# Review of an antibody Fv designed against HigB

The starting design was an antibody Fv modelled across the strands of the mRNA interferase HigB from Janthinobacterium. Binding was never measured; every structure and outcome here was computed.

Target: MRIVANKALIDFARKHPLAGEPMQAWRKIIESRPFANFAVLKSIFNATDRVGDYYVFNIGGNKYRIIAAIHFNRQLLFIREVLTHRSTTHGNLDAS

Starting design: VH: QITLKESGPTLVKPTQTLTLTCTFSGFGRYVALVILSWIRQPPGKALEWLASIFSPRAMDYNPSLKSRLTVTKDTSKNQVVLTMTNMDPVDTATYYCARLKITYLDYWGQGTLVTVSS VL: DIQMTQSPSSLSTSVGDRVTITCRASQDVDLILAWYQQKPGKAPKLLIYDASTLQSGVASRFSGSGSGTDFTFTISSLQPEDVATYFCQQSFEDPYTFGQGTKLEIK

The two are predicted to dock like this:
Amino acid sequence: MRIVANKALIDFARKHPLAGEPMQAWRKIIESRPFANFAVLKSIFNATDRVGDYYVFNIGGNKYRIIAAIHFNRQLLFIREVLTHRSTTHGNLDAS
Amino acid sequence: QITLKESGPTLVKPTQTLTLTCTFSGFGRYVALVILSWIRQPPGKALEWLASIFSPRAMDYNPSLKSRLTVTKDTSKNQVVLTMTNMDPVDTATYYCARLKITYLDYWGQGTLVTVSS
Amino acid sequence: DIQMTQSPSSLSTSVGDRVTITCRASQDVDLILAWYQQKPGKAPKLLIYDASTLQSGVASRFSGSGSGTDFTFTISSLQPEDVATYFCQQSFEDPYTFGQGTKLEIK
């Protein structure tokens, strides 16, 4: 699956040096193979949730979140935001 | 039922700062996940994407205008605000807010014409 | 930046005719291309996304095809209400960019 426009991932890793290694591990797994649907994705990233039109990955022992839009038919992943766990609960994932 | 509405001044002078507000409603329980984009259209010209905002911490700007643009989102008010500094007559355009659903703009406001002149 | 080039820039044809508009991207945009209709004094309306998927509530006479850099928009049988300007748009990478538009008129 191809990661498109990952500037947010690079910028986050620069601000959070301990996040770099778990994000590279996540990136390597995503880029190494196709994922036919969410069920296949969740079988590898079992802590991943779908929230509305977006997918929330938990990485680095649940310390970090990656919020993505995924076009499964084209195997494209668009990173929308990268967060620490404590900053995830407000405005991004909650229904209002 | 989904609505987007642009509001703000229709006339600004060169060098002034433009502030436009997009008020949105009808998105239900997922209103906090609404991505709003600002797009402008000079009279008789092509549409130009300005910015998109996912959250108070996550926004993307057109690189050619990034130094002049600020976008903020207040989910408690269902508002997104565009600020554009150092306005010039070439910035005269209709300004739209639109919802970005994954990769496409499915709901558009009616637009507001902003004229920049002395 | 990815430039979107539409052809033709204007078109005048008769009710019932097949209309074809093309859009070319300067770089590969996969299927991440949309088509919009804009009538004078109105906001754009989404017709087609992901190159060929018809938006809900849009008439079936509208269709799209293509991938990569070359895309086609078709109206199978032109109706009077289809008089508008049509735009393609890529949202594969920032900045999102639009074609210059195709003005469609009836003879």

Numbering is sequential along each chain. Binder residues carry VH or VL, and unlabelled residues belong to HigB. VH covered Val51, Tyr54 and Ile67 and made polar contacts with Glu81 and Arg80, while VL lay over His71, Arg74 and Leu76.

Trial 1. VH p.Ser55His replaced a CDR-H2 serine hydrogen-bonded to Glu81 and Asn92. It was predicted to be highly detrimental to binding. No reliable pose emerged; the bulkier ring probably could not reproduce the hydroxyl's bonds.

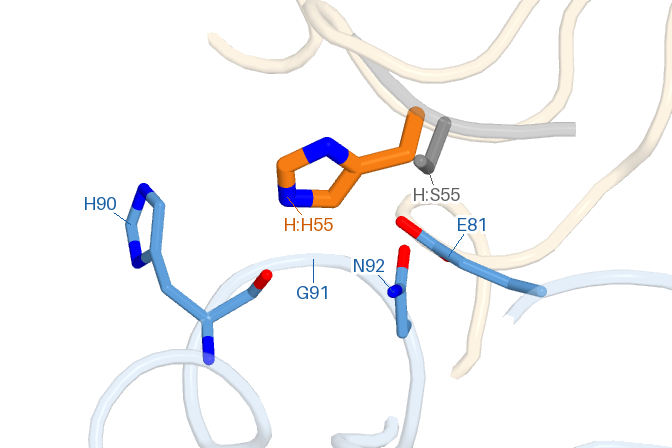
VH p.Ser55His overlaid on the baseline pose near Glu81 and Asn92, with the old side chain gray, the new one orange and HigB residues blue. Throughout, dashed lines are the polar contacts of just the one model drawn; the description keeps to bonds found in a majority of the models.

Trial 2. VH p.Ile35Trp + VL p.Ile32Asn changed isoleucines resting, respectively, on Tyr54 and on His71 and Leu76. According to the prediction, the Fv held HigB far worse. Its placement was uncertain, and either crowding or lost hydrophobic packing could have been responsible.

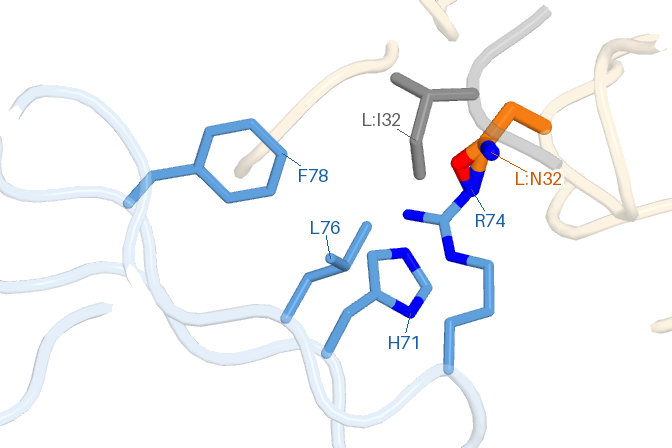
VL p.Ile32Asn beside His71, Leu76 and Phe78.

Trial 3. VH p.Lys101Arg + VL p.Asp50Ser altered a lysine grazing Asp53 and an aspartate hydrogen-bonded to His71. Modelled binding was much weaker than the baseline's, with no dependable pose. Serine may have been too short to reach His71, though neither mutation was isolated.

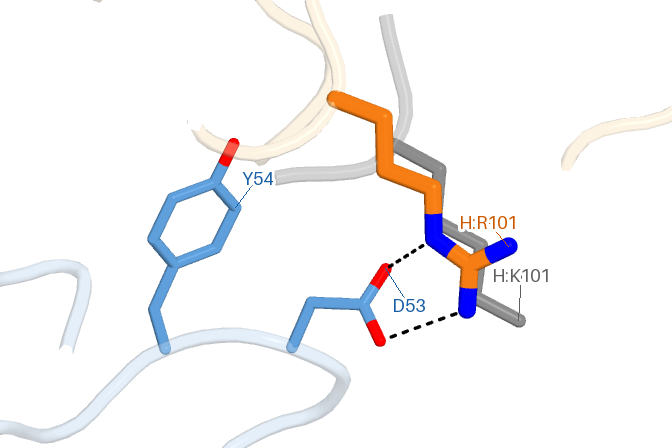
VH p.Lys101Arg near Asp53 and Tyr54.

Trial 4. VH p.Ile35Arg + VH p.Ile102Leu replaced one isoleucine against Tyr54 and another with a backbone hydrogen bond to Arg80. The pair was predicted to be roughly neutral and was not kept. The backbone bond survived, as it needs no particular side chain. The new arginine lay against Arg80, where repulsion may have offset the packing.

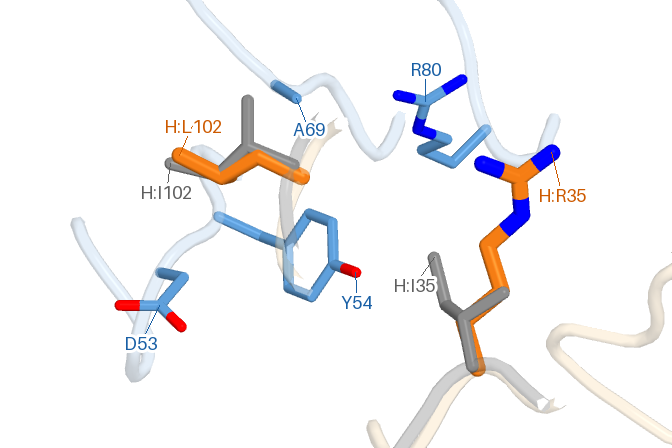
VH p.Ile35Arg + VH p.Ile102Leu around Tyr54 and Arg80.

Trial 5. VH p.Tyr30Gln + VL p.Ile32Thr exchanged a ring lying on Gly52 and the isoleucine covering His71 and Leu76. The computed hold on HigB became far poorer. No pose was trustworthy, but both mutations traded nonpolar surface for polar groups, a plausible cost.

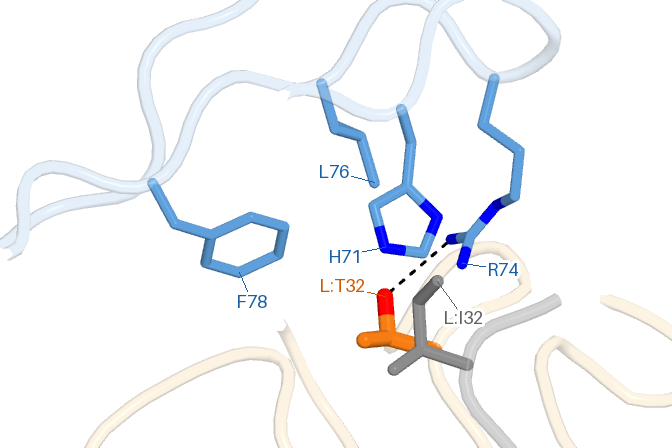
VL p.Ile32Thr near His71, Arg74 and Leu76.

Trial 6. VH p.Arg29Leu + VH p.Lys101Asn removed positive charges that only brushed Ser96 and Asp53, respectively. This variant was expected to bind much more weakly than the baseline and could not be placed reliably. Such marginal contacts did not explain the loss.

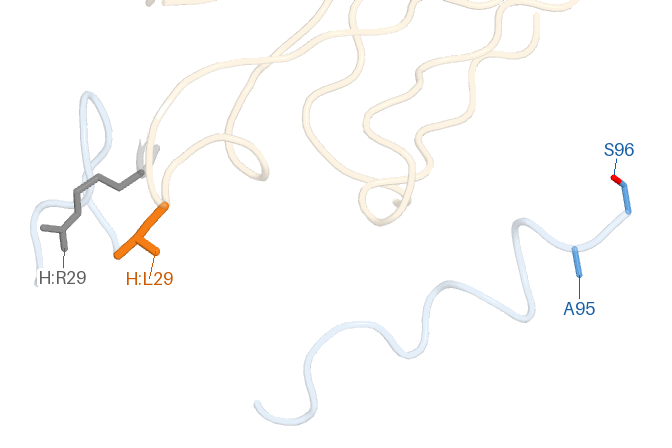
VH p.Arg29Leu beside Ala95 and Ser96.

Trial 7. VH p.Ala32Gln + VL p.Ile32Arg replaced an alanine just reaching Asn92 and the isoleucine on His71 and Leu76. The predicted effect was severely detrimental, leaving the pose unresolved. Arginine probably suited this partly nonpolar patch near Arg74 poorly.

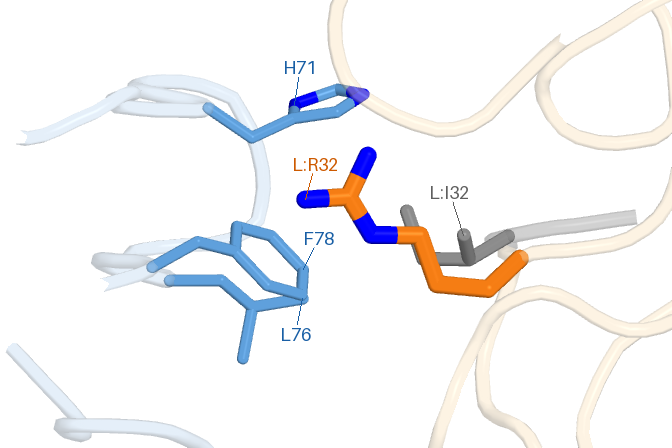
VL p.Ile32Arg overlaid on the baseline pose by His71, Leu76 and Phe78.

Trial 8. VL p.Asp30Ser + VL p.Tyr96Gly removed an aspartate that paired with Arg74 and touched Leu76, and a tyrosine skimming Arg80. In the prediction, the Fv gripped far less well and found no convincing position. Losing the salt bridge or loosening CDR-L3 with glycine could have accounted for it.

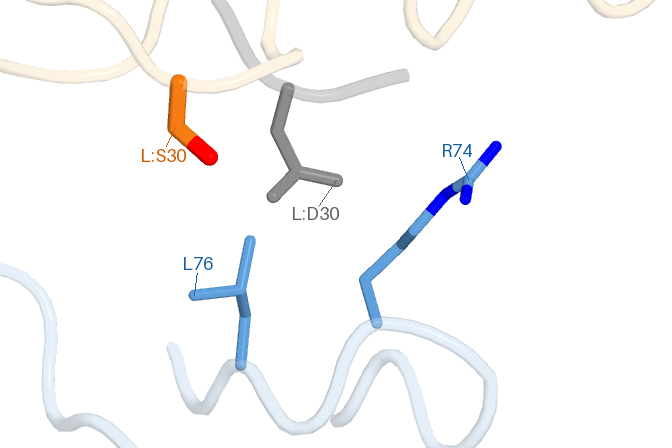
VL p.Asp30Ser beside Arg74 and Leu76.

Trial 9. VH p.Ile102Glu + VL p.Ile32Val changed the residue backbone-bonded to Arg80 and shortened the one on His71 and Leu76. Computed binding fell far below the baseline, without a credible pose. Burying a charge seemed a likely cause, although the lost VL methyl group may also have mattered.

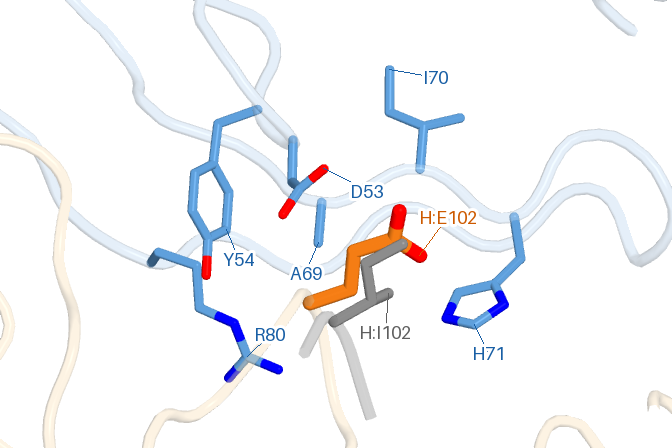
VH p.Ile102Glu among Asp53, Ala69 and Arg80.

Trial 10. VL p.Leu31Tyr + VL p.Ile32Phe put rings at CDR-L1 positions touching Arg74, His71 and Leu76. This was predicted to harm binding greatly. The pose was indeterminate; adjacent aromatics may have been too bulky.

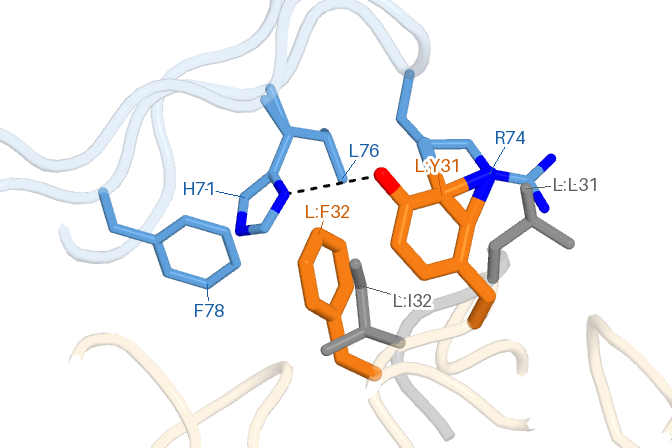
VL p.Leu31Tyr + VL p.Ile32Phe near His71, Arg74 and Leu76.

Trial 11. VL p.Leu31Ala + VL p.Phe92Leu trimmed a leucine on Arg74 and a phenylalanine on Arg2, Val4 and Leu76. According to the prediction, the Fv held HigB better, and it became the baseline. VL Ala31 still met Arg74, VL Leu92 lay against Phe78, and VH Ile35 gained contact with Arg80. Smaller side chains may have let the Fv settle differently, but neither could be credited alone.

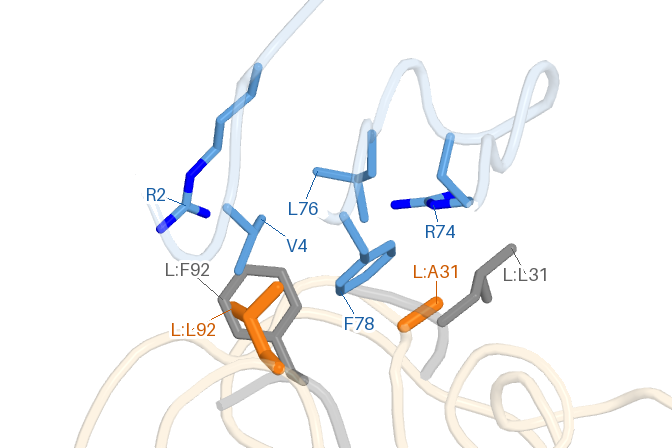
VL p.Leu31Ala + VL p.Phe92Leu with Arg2, Arg74 and Phe78.

Trial 12. VH p.Ala32Gln + VL p.Ser91Thr changed an alanine now lacking steady contact and a serine grazing Phe78. Modelled binding was stronger than the baseline's, and both were carried forward. The glutamine only brushed Leu93 and the threonine Phe78, leaving the gain unexplained. The glutamine's acceptance here pointed to the arginine as trial 7's problem.

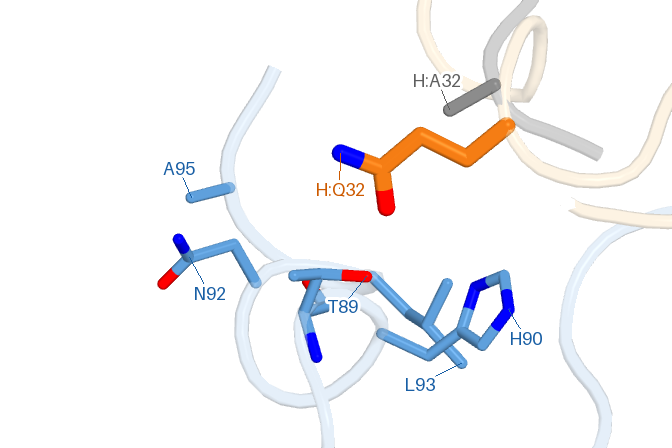
VH p.Ala32Gln near Asn92 and Leu93.

Trial 13. VH p.Thr103Phe enlarged a CDR-H3 residue resting on Phe78. It was predicted to be detrimental. The ring reached Ala69 and His71 as well as Phe78, and VH Ile102 met Asp53, so the added contact perhaps came at the price of a strained loop.

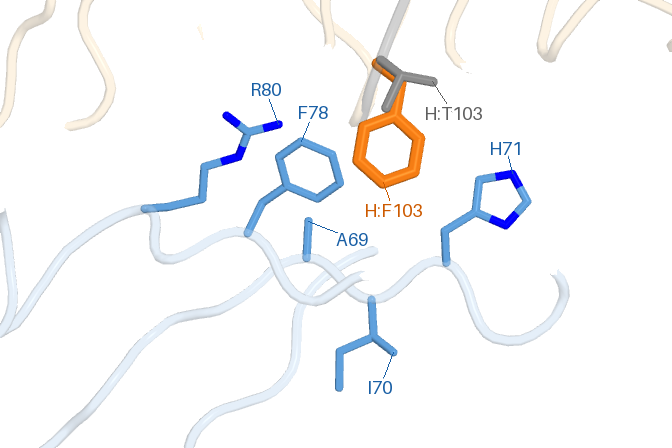
VH p.Thr103Phe among Ala69, His71 and Phe78.

Trial 14. VH p.Leu33Arg + VH p.Lys101Arg replaced a leucine on Val51, Tyr54 and Leu93 and a lysine by now salt-bridged to Asp53. The predicted hold worsened. The bridge persisted, but VH Arg33 lost Tyr54, suggesting that this hydrophobic patch preferred leucine.

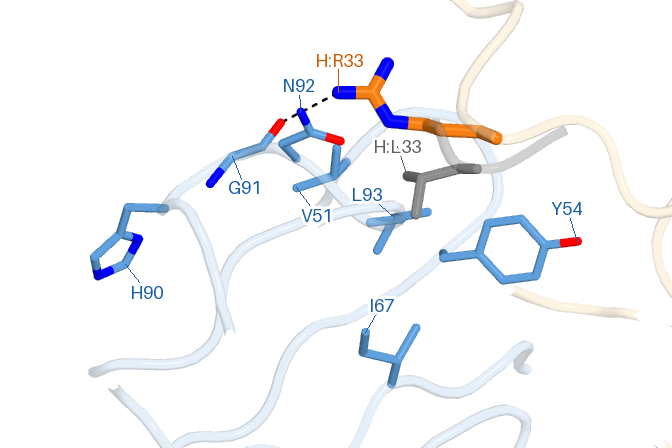
VH p.Leu33Arg near Val51, Tyr54 and Leu93.

Trial 15. VH p.Leu100Asp changed a leucine in light contact with Tyr54 and Arg80. The variant was computed to bind far more weakly than the baseline. The aspartate found no steady partner and VL Asp30 lost Leu76, although VH Leu33 gained a backbone bond to Tyr54 and VH Ile102 reached Phe78. An unpaired charge may have disturbed CDR-H3.

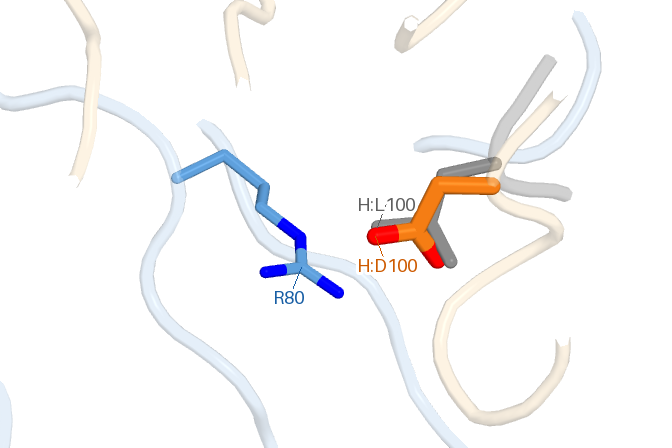
VH p.Leu100Asp near Arg80.

Trial 16. VH p.Phe54Thr + VH p.Thr103Ile altered residues then lying on Arg80 and Phe78, respectively. The pair was predicted to impair binding. The isoleucine kept Phe78, but the threonine scarcely reached Arg80 and Glu81, and VL Asp30 lost Leu76. The missing ring was the likelier cause.

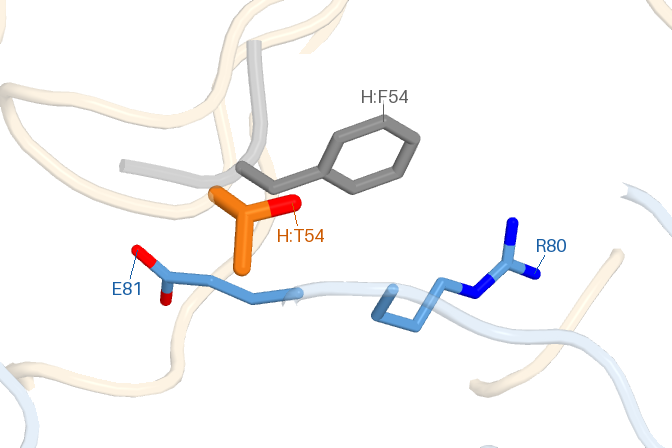
VH p.Phe54Thr beside Arg80 and Glu81.

Trial 17. VH p.Ile35Glu replaced the isoleucine against Tyr54 and Arg80. By the prediction, it improved the hold on HigB, and it joined the baseline. The glutamate formed a salt bridge with Arg80, while VH Ile102 and VL Ile32 gained Phe78. Charge pairing probably helped, consistent with the lack of gain from the earlier pairs carrying arginine or tryptophan here.

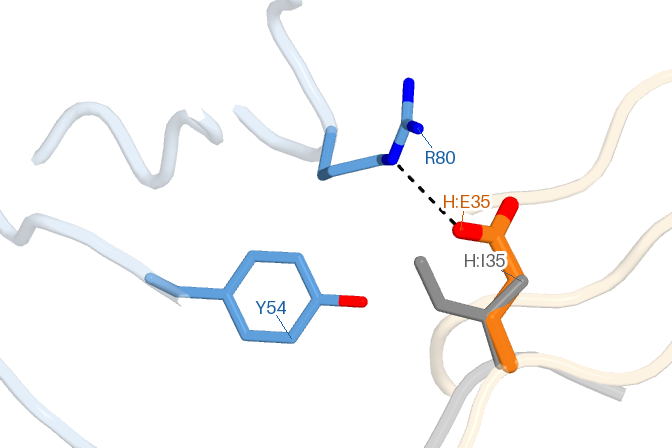
VH p.Ile35Glu with Tyr54 and Arg80.

Trial 18. VL p.Ile32Ser changed the isoleucine now covering Leu76 and Phe78. Expected binding was much weaker than the baseline's. The serine hydrogen-bonded to Arg74, VL Asp50 traded its His71 hydrogen bond for an Arg74 salt bridge, and VL Ala31 lost Arg74. New polar bonds apparently could not replace hydrophobic packing.

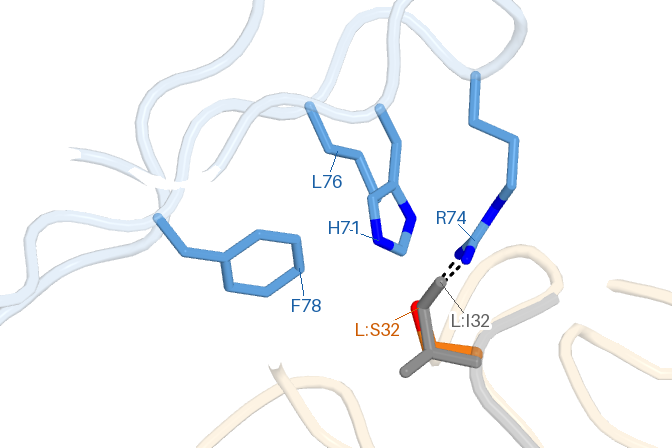
VL p.Ile32Ser among His71, Arg74, Leu76 and Phe78.

The best design came from trial 17 and carried VH p.Ala32Gln + VH p.Ile35Glu + VL p.Leu31Ala + VL p.Ser91Thr + VL p.Phe92Leu. It ranked far above the start in predicted binding, with moderate confidence in its interface.

Final design: VH: QITLKESGPTLVKPTQTLTLTCTFSGFGRYVQLVELSWIRQPPGKALEWLASIFSPRAMDYNPSLKSRLTVTKDTSKNQVVLTMTNMDPVDTATYYCARLKITYLDYWGQGTLVTVSS VL: DIQMTQSPSSLSTSVGDRVTITCRASQDVDAILAWYQQKPGKAPKLLIYDASTLQSGVASRFSGSGSGTDFTFTISSLQPEDVATYFCQQTLEDPYTFGQGTKLEIK

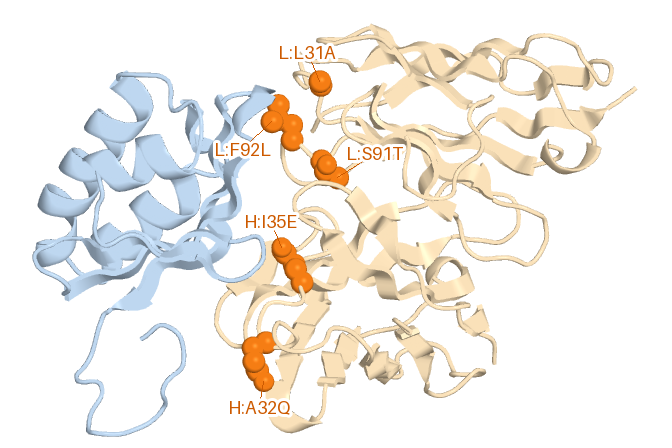
The final complex, with HigB pale blue, the Fv pale orange and side chains differing from the start as orange spheres.

The predictions favored charge partners around a hydrophobic center. In the best design, VH Glu35 paired with Arg80, VH Arg57 with Glu81, VL Asp30 with Arg74 and VL Glu93 with Arg2, though only the first was tested alone. Small VH Ser55 hydrogen-bonded to Glu81, and VL Asp50 to His71. Packing favored medium aliphatic side chains, namely VL Ile32 on Leu76 and Phe78, VH Leu33 on Val51 and Tyr54, and VH Ile102 on Ala69 and Phe78, alongside the aromatic VH Phe54.

The predictions disfavored extra bulk at VH Ser55 or VH Thr103, an acid at VH Leu100, and every variant replacing VL Ile32, although only serine was isolated there. A well-placed complementary charge fared better than simply adding contacts.